The target is FZ040_00815, a UPF0122 family protein from Selenomonadaceae. Its binding site is mostly helical, with nonpolar patches bordered by charged side chains.

Target sequence, possibly one domain of the protein: MMEQLLYLSALFDLYGALLTEKQQECLRMHLFEDFSLSEIGEELGISRQAVYDNIHRSEKAMEAYEEKLGLVRRYQAERQELAEIYESIEGLKTSENASEVEAVLNRLNPILGRSQEVSI

Starting binder, a 70-residue minibinder with two helices: SEEGRREAIKQDVIARLIPGLEDHAEVKELILDVMEGEGEDKEAHIGIYDGGMNYSKELLTILIMVKKLN

Backbone model:
Amino acid sequence: MMEQLLYLSALFDLYGALLTEKQQECLRMHLFEDFSLSEIGEELGISRQAVYDNIHRSEKAMEAYEEKLGLVRRYQAERQELAEIYESIEGLKTSENASEVEAVLNRLNPILGRSQEVSI
Amino acid sequence: SEEGRREAIKQDVIARLIPGLEDHAEVKELILDVMEGEGEDKEAHIGIYDGGMNYSKELLTILIMVKKLN
């Protein structure tokens, strides 16, 4: 399910460092390298079921951290707020302050998950 | 006036950034409380902590820059 994979990716982005190295390896293959569970099992020398159990336990561990910390929820909500703030700052631009406004927007872009492309 | 409108927008931006800075200080304290209470894996603790610290620094920088805009 694409929505569940996106959520699992968000959990991994924040809590992945708290997992064992083996758990991280399984999740990277699953989430970012487009490996099936069987392919992960072949790569790691374990059964497909062992891969599933590893990913499932990893998800549960990260969900437990999210229950206590709420970082995924906070950052998703904050990114929405910052996107509105970005638009407001863009509306402050004048011929006199254009370079200063662009400097602020460029600092916001990585936070919003946007590239640092130069606008032409 | 156009200058009055831009100043109102600027003040609204400043007002909306301050709760975000306060939330990040709260998040840091929450991480420290949870990690100390549930387990003391220092290396994993550092990973989460460093991410939150960089984010708060960027928001503070942005706030300062917005306050200086004409």
């Amino acid at each position: 399910m694409m929505e569940q994979l996106l959520y699992l990716s968000a959990l991994f982005d924040l809590y992945g460092a708290l997992l064992t190295e083996k758990q991280q390896e399984c999740l990277r293959m699953h989430l970012f390298e487009d490996f099936s569970l069987s392919e992960i099992g072949e790569e790691l020398g374990i059964s497909r079921q062992a891969v599933y159990d590893n990913i499932h336990r990893s998800e549960k561990a990260m969900e437990a951290y999210e229950e206590k910390l709420g970082l995924v929820r906070r950052y998703q909500a904050e990114r929405q707020e910052l996107a509105e703030i970005y638009e407001s700052i863009e509306g402050l631009k004048t011929s006199e302050n254009a370079s200063e406004v662009e400097a602020v927007l460029n600092r916001l872009n990585p936070i919003l998950g946007r590239s640092q492309e130069v606008s032409i | 006036s156009e200058e009055g409108r831009r100043e109102a927008i600027k003040q609204d931006v400043i007002a909306r950034l301050i709760p975000g800075l306060e939330d990040h200080a709260e998040v840091k304290e929450l991480i420290l409380d949870v990690m100390e209470g549930e387990g003391e894996d220092k290396e994993a603790h550092i990973g989460i902590y460093d991410g939150g610290m960089n984010y708060s620094k960027e928001l503070l920088t942005i706030l300062i820059m917005v306050k200086k805009l004409n």

The site runs from target L18 and L69, past L82, I85 and I89, to L92 and V104, with R74, E81, E84 and R107 offering charge. All structures and outcomes here come from computational prediction and assessment of the interface, not from measurement.

## Candidate 1

Changing Y to L at position 55 and E to F at position 58 sends computed binding sharply down. In the starting binder, these second-helix residues lie against target Y75, E78 and I111 and form a salt bridge with target R107, respectively. The candidate has no reliable bound model, and neither change can be blamed alone.

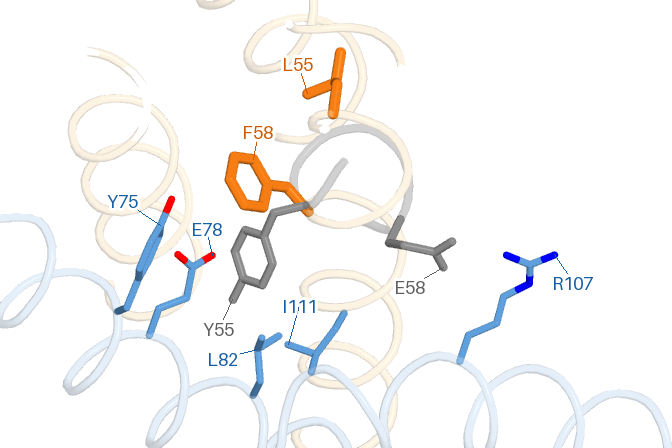
Y to L at 55 and E to F at 58, overlaid on the earlier pose near target Y75, E78 and R107, with old side chains gray, new ones orange and target residues blue. In every panel, a dashed line is a polar contact in that particular model; the text counts only contacts that most of the models share.

## Candidate 2

T to I at position 61 is predicted to be severely damaging. Binder T61, on the second helix, touches target R107. A larger, nonpolar side chain may suit that charged neighbor poorly, but no dependable pose is available to check.

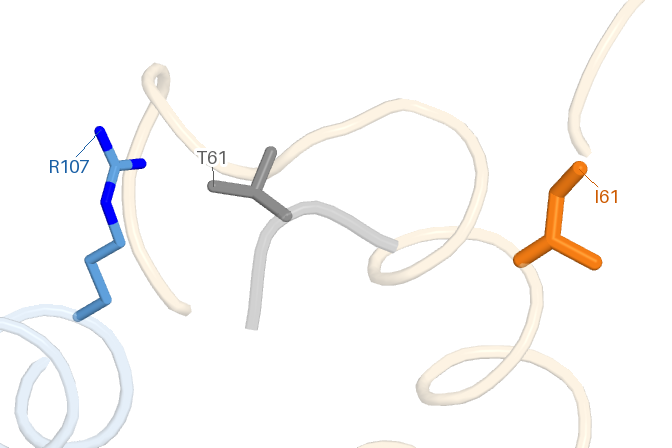
T to I at 61, overlaid on the earlier pose beside target R107.

## Candidate 3

With R to H at position 16 and N to Y at position 70, the candidate is a far poorer predicted binder. First-helix R16 forms salt bridges with target E81 and E84, while terminal N70 has a backbone hydrogen bond with target N97. Histidine, shorter and mostly neutral, would struggle to keep those bridges, though the new contacts are unresolved.

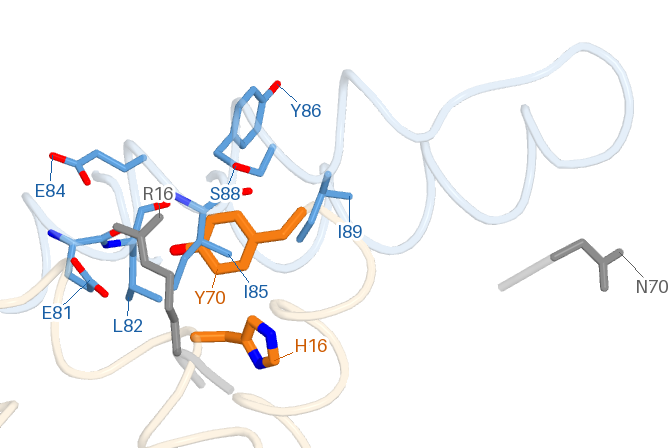
R to H at 16 and N to Y at 70, overlaid on the earlier pose with target E81, E84 and I85.

## Candidate 4

K to R at position 10 with E to Q at position 58 underperforms badly in silico. First-helix K10 rests against target L92, and binder E58 pairs with target R107. One change adds bulk and the other removes a charge; the uncertain model cannot say which matters.

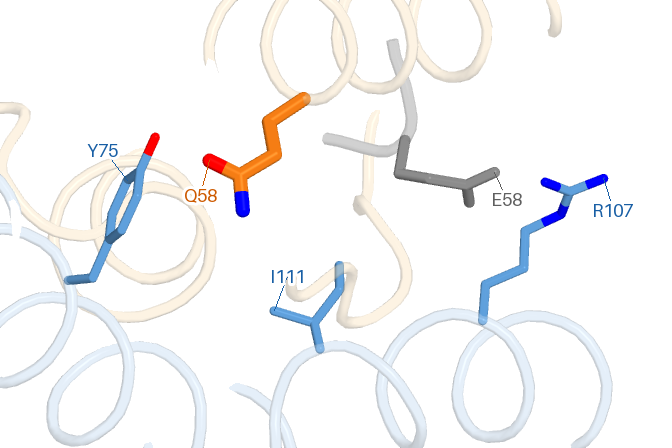
E to Q at 58, overlaid on the earlier pose near target R107 and I111.

## Candidate 5

Combining E to T at position 26 with N to Y at position 70 greatly lowers computed binding. First-helix E26 only grazes target R74, and the candidate cannot be placed reliably. Both candidates carrying Y70 fare poorly, which casts suspicion on a ring beside target N97 without isolating it.

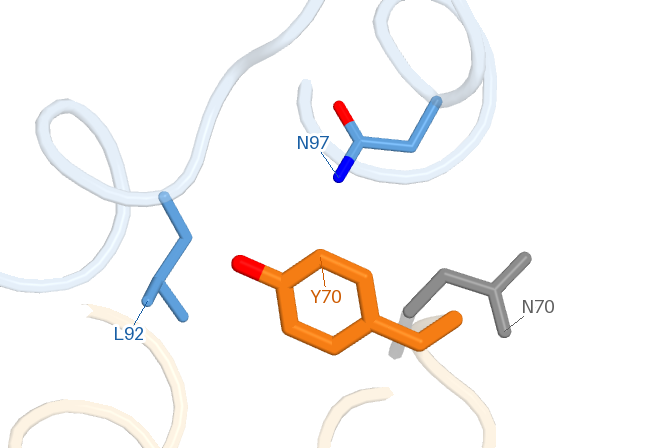
N to Y at 70, with target L92 and N97.

## Candidate 6

G to E at position 37 and H to L at position 45 give a far better predicted binder, which becomes the current lead. On the second helix, H45 has no steady partner, whereas L45 meets target L18. Loop position 37 makes no lasting contact before or after. Elsewhere, binder E58 gains target I111 and binder L30 loses target L69. Burying one leucine against another plausibly helps, although the two changes share the result.

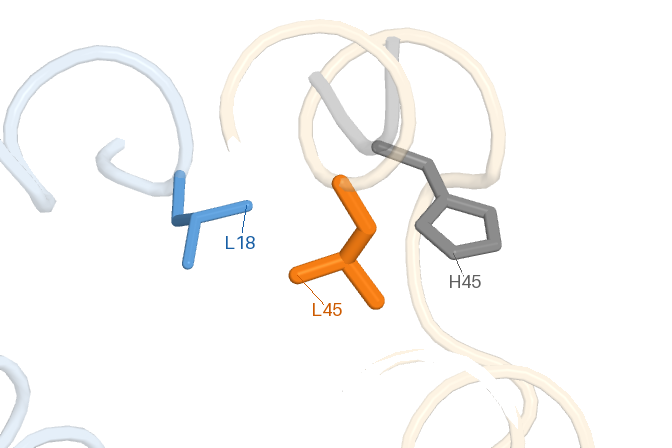
H to L at 45, beside target L18.

## Candidate 7

M to Q at position 65 plus L to Y at position 69 is predicted to be highly damaging. Near the binder's C-terminus, M65 covers target A103, V104 and R107, and L69 contacts target E100 and V101. Added polarity or bulk may disturb this packing, but no trustworthy pose emerges.

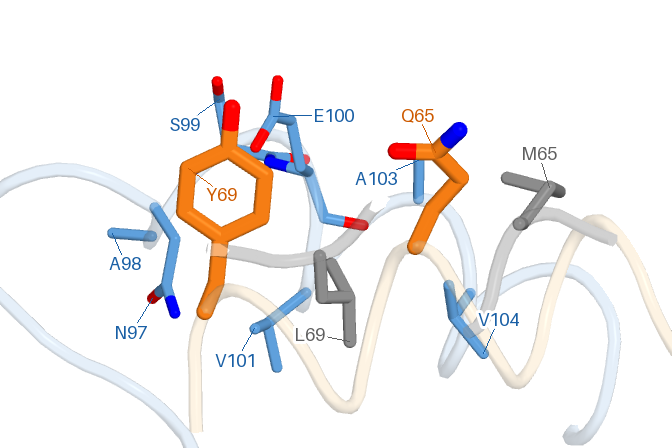
M to Q at 65 and L to Y at 69, overlaid on the earlier pose near target E100, V101 and V104.

## Candidate 8

When L changes to K at both positions 17 and 45, computed binding plunges. In the current lead these leucines, one on each helix, meet target I85 and L18, respectively. The lysines' placement is uncertain, but burying charge against either nonpolar partner is probably costly.

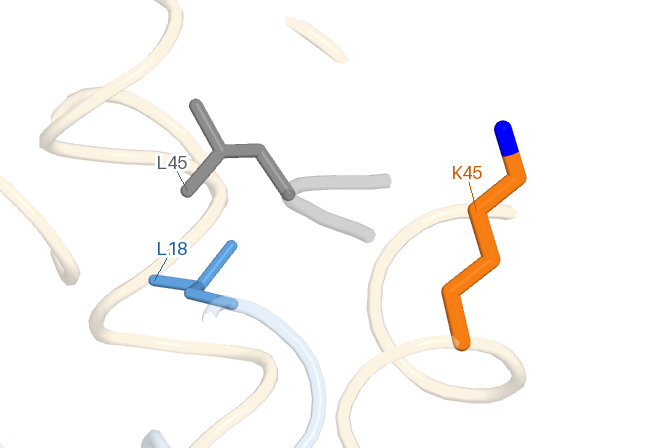
L to K at 45, overlaid on the earlier pose beside target L18.

## Candidate 9

V to R at position 66 yields a much poorer predicted binder. Late in the second helix, V66 sits against target I89. A long, charged arginine likely fits this hydrophobic contact badly, and the prediction settles on no clear arrangement.

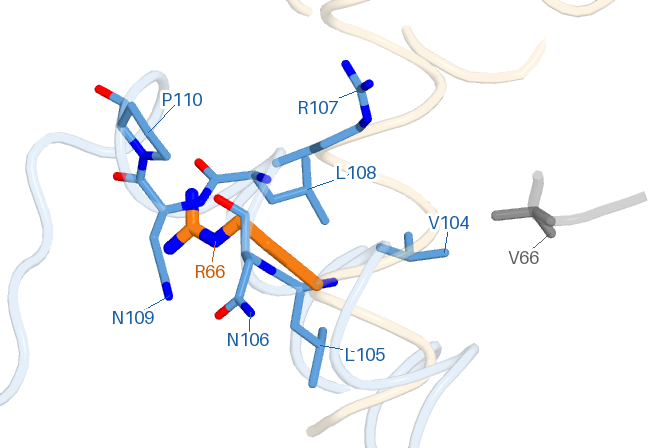
V to R at 66, overlaid on the earlier pose near target V104, R107 and L108.

## Candidate 10

V to A at position 27 is predicted to be tolerated, with about the same result, so the current lead stays. First-helix V27 touches target L71 and R74; alanine keeps only R74. Other contacts shift: binder I31 picks up target L71, for example, while binder A44 and I48 lose target L18. Gains and losses may cancel.

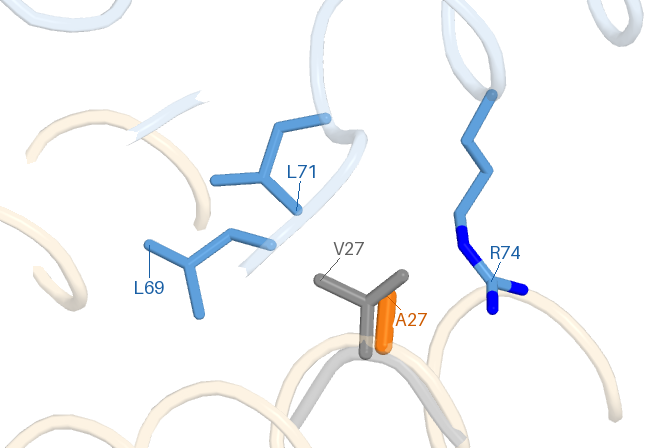
V to A at 27, with target L69, L71 and R74.

## Candidate 11

Y to T at position 55 outperforms the current lead in silico and is carried forward. The tyrosine hydrogen-bonds to target E78 and leans on both E78 and I111, whereas threonine merely brushes them. Binder L59 now reaches target I111. Perhaps the smaller residue lets the second helix settle, but the contacts alone do not explain the gain.

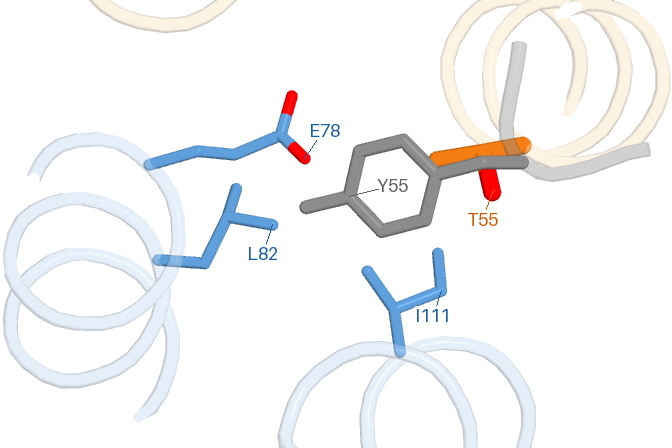
Y to T at 55, with target E78, L82 and I111.

## Candidate 12

After K to V at position 10 and D to F at position 41, computed binding goes down steeply. Binder K10 lies along target L92, and loop residue D41 skims target L18 and Y65. Valine may lack lysine's reach, or phenylalanine may crowd the loop; the model is too uncertain to decide.

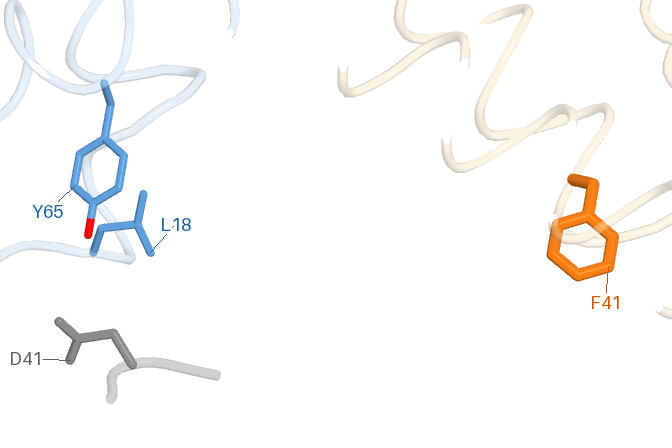
D to F at 41, overlaid on the earlier pose near target L18 and Y65.

## Candidate 13

The pairing of L to W at position 30 and L to R at position 69 heavily underperforms in silico. First-helix L30 lightly touches target K68, L69 and R74, while the binder's own L69 meets target E100 and V101. Both replacements are larger, so crowding is possible, though no credible pose shows it.

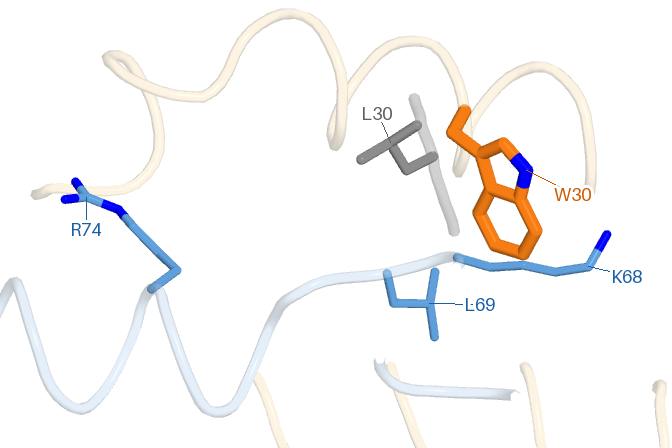
L to W at 30, with target K68, L69 and R74.

## Candidate 14

On its own, L to W at position 69 is predicted to be very damaging. Tryptophan keeps target E100 and V101 and adds I89, L92 and V104. However, binder K10 loses target L92, and binder N70 loses its backbone hydrogen bond with target N97. The big ring seems to displace useful neighboring interactions, so more contacts need not mean a better fit.

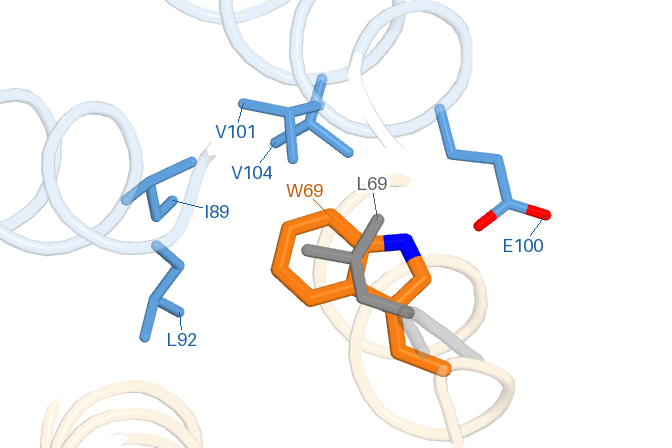
L to W at 69, with target I89, L92, E100, V101 and V104.

## Candidate 15

D to Q at position 23 and L to Q at position 45 make a poorer predicted binder. First-helix D23 forms a salt bridge with target R74, which Q23 hardly reaches, and Q45 gives up leucine's contact with target L18. The bridge from binder E26 to target R74 also disappears. Lost charge pairing and lost hydrophobic packing could each contribute.

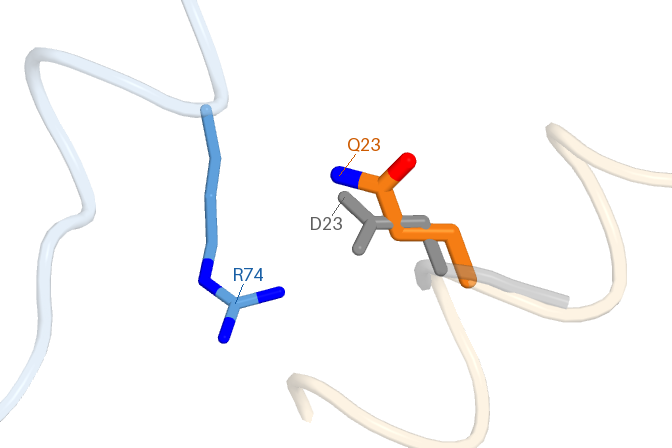
D to Q at 23, beside target R74.

## Candidate 16

Changing G to I at both positions 20 and 52 is predicted to be advantageous, and this candidate becomes the current lead. On the first helix, G20 has no steady contact, but I20 nestles against target E78, E81 and L82. Second-helix position 52 just trades a glancing contact with target Y75 for one with L71. Filling space at 20 is the likelier explanation, though replacing either glycine could also steady a helix.

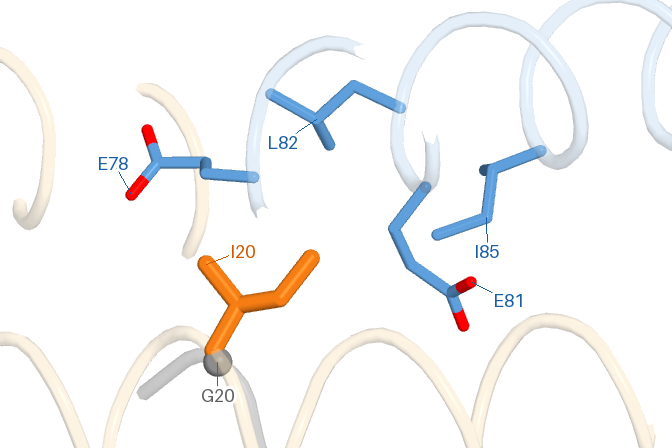
G to I at 20, with target E78, E81, L82 and I85.

## Candidate 17

E to L at position 58 leaves computed binding essentially level, and the current lead keeps E58. The salt bridge with target R107 gives way to packing against R107 and I111. Arginine has a nonpolar stem as well as a charged tip, so leucine may compensate for the lost bridge.

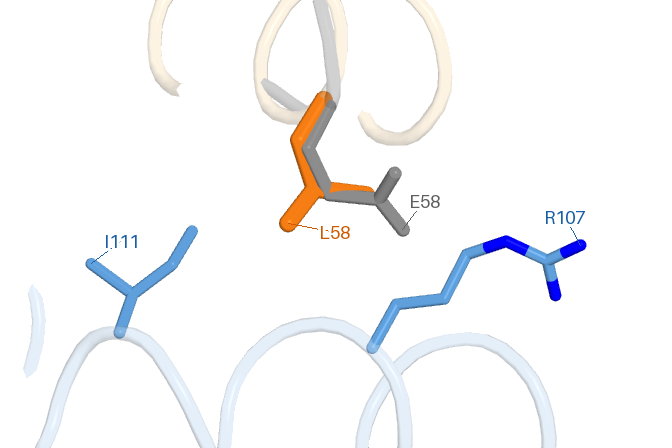
E to L at 58, with target R107 and I111.

## Candidate 18

With I to W at position 31 and D to W at position 41, computed binding falls far below the current lead's. First-helix I31 contacts target L69, and W31 adds target L71. In the loop, W41 loses aspartate's faint contacts with target A17 and L18. These small differences do not account for so large a drop.

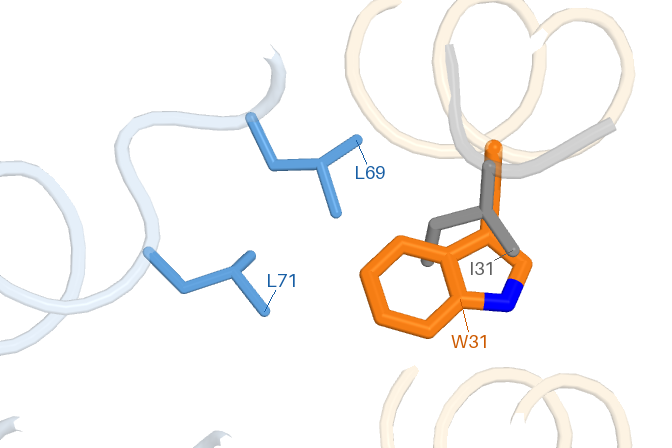
I to W at 31, with target L69 and L71.

## The best design and what the target favors

Candidate 16 is the best overall and a far better predicted binder than the start. It carries G to I at positions 20 and 52, G to E at 37, H to L at 45 and Y to T at 55.

Final sequence: SEEGRREAIKQDVIARLIPILEDHAEVKELILDVMEEEGEDKEALIGIYDGIMNTSKELLTILIMVKKLN

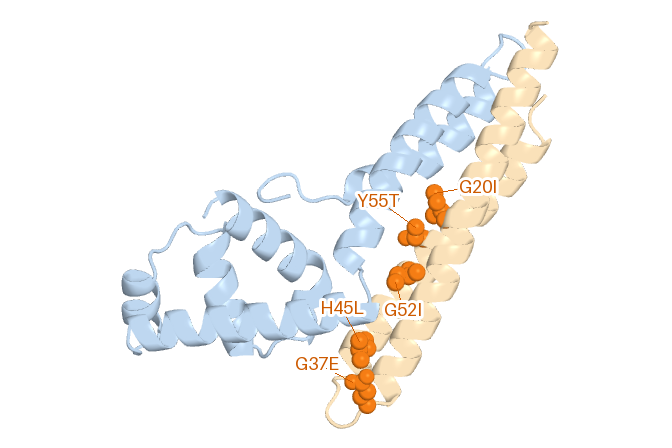
The whole final complex, with the target pale blue, the binder pale orange and side chains that differ from the start as orange spheres.

The predictions favor medium-sized nonpolar side chains along the interface. On the binder's first helix, V13, L17 and I20 meet target I89, I85 and L82. On the second, L45 and I48 cover target L18, while L59, I62, M65 and V66 reach target I111, L108, V104 and I89. Small threonine is preferred to tyrosine at binder position 55.

Around this core, the favored model pairs opposite charges: binder R16 with target E81 and E84, binder D23 and E26 with target R74, and binder E37, in the final complex, with target K68. Binder position 58 accepts either glutamate or leucine beside target R107.

The predictions most clearly disfavor isoleucine at binder position 61, arginine at 66 and tryptophan at 69. Paired changes also argue, less directly, against polar replacements at 17, 45 and 65, losing the charge at 16, and aromatic rings at 41 and 70.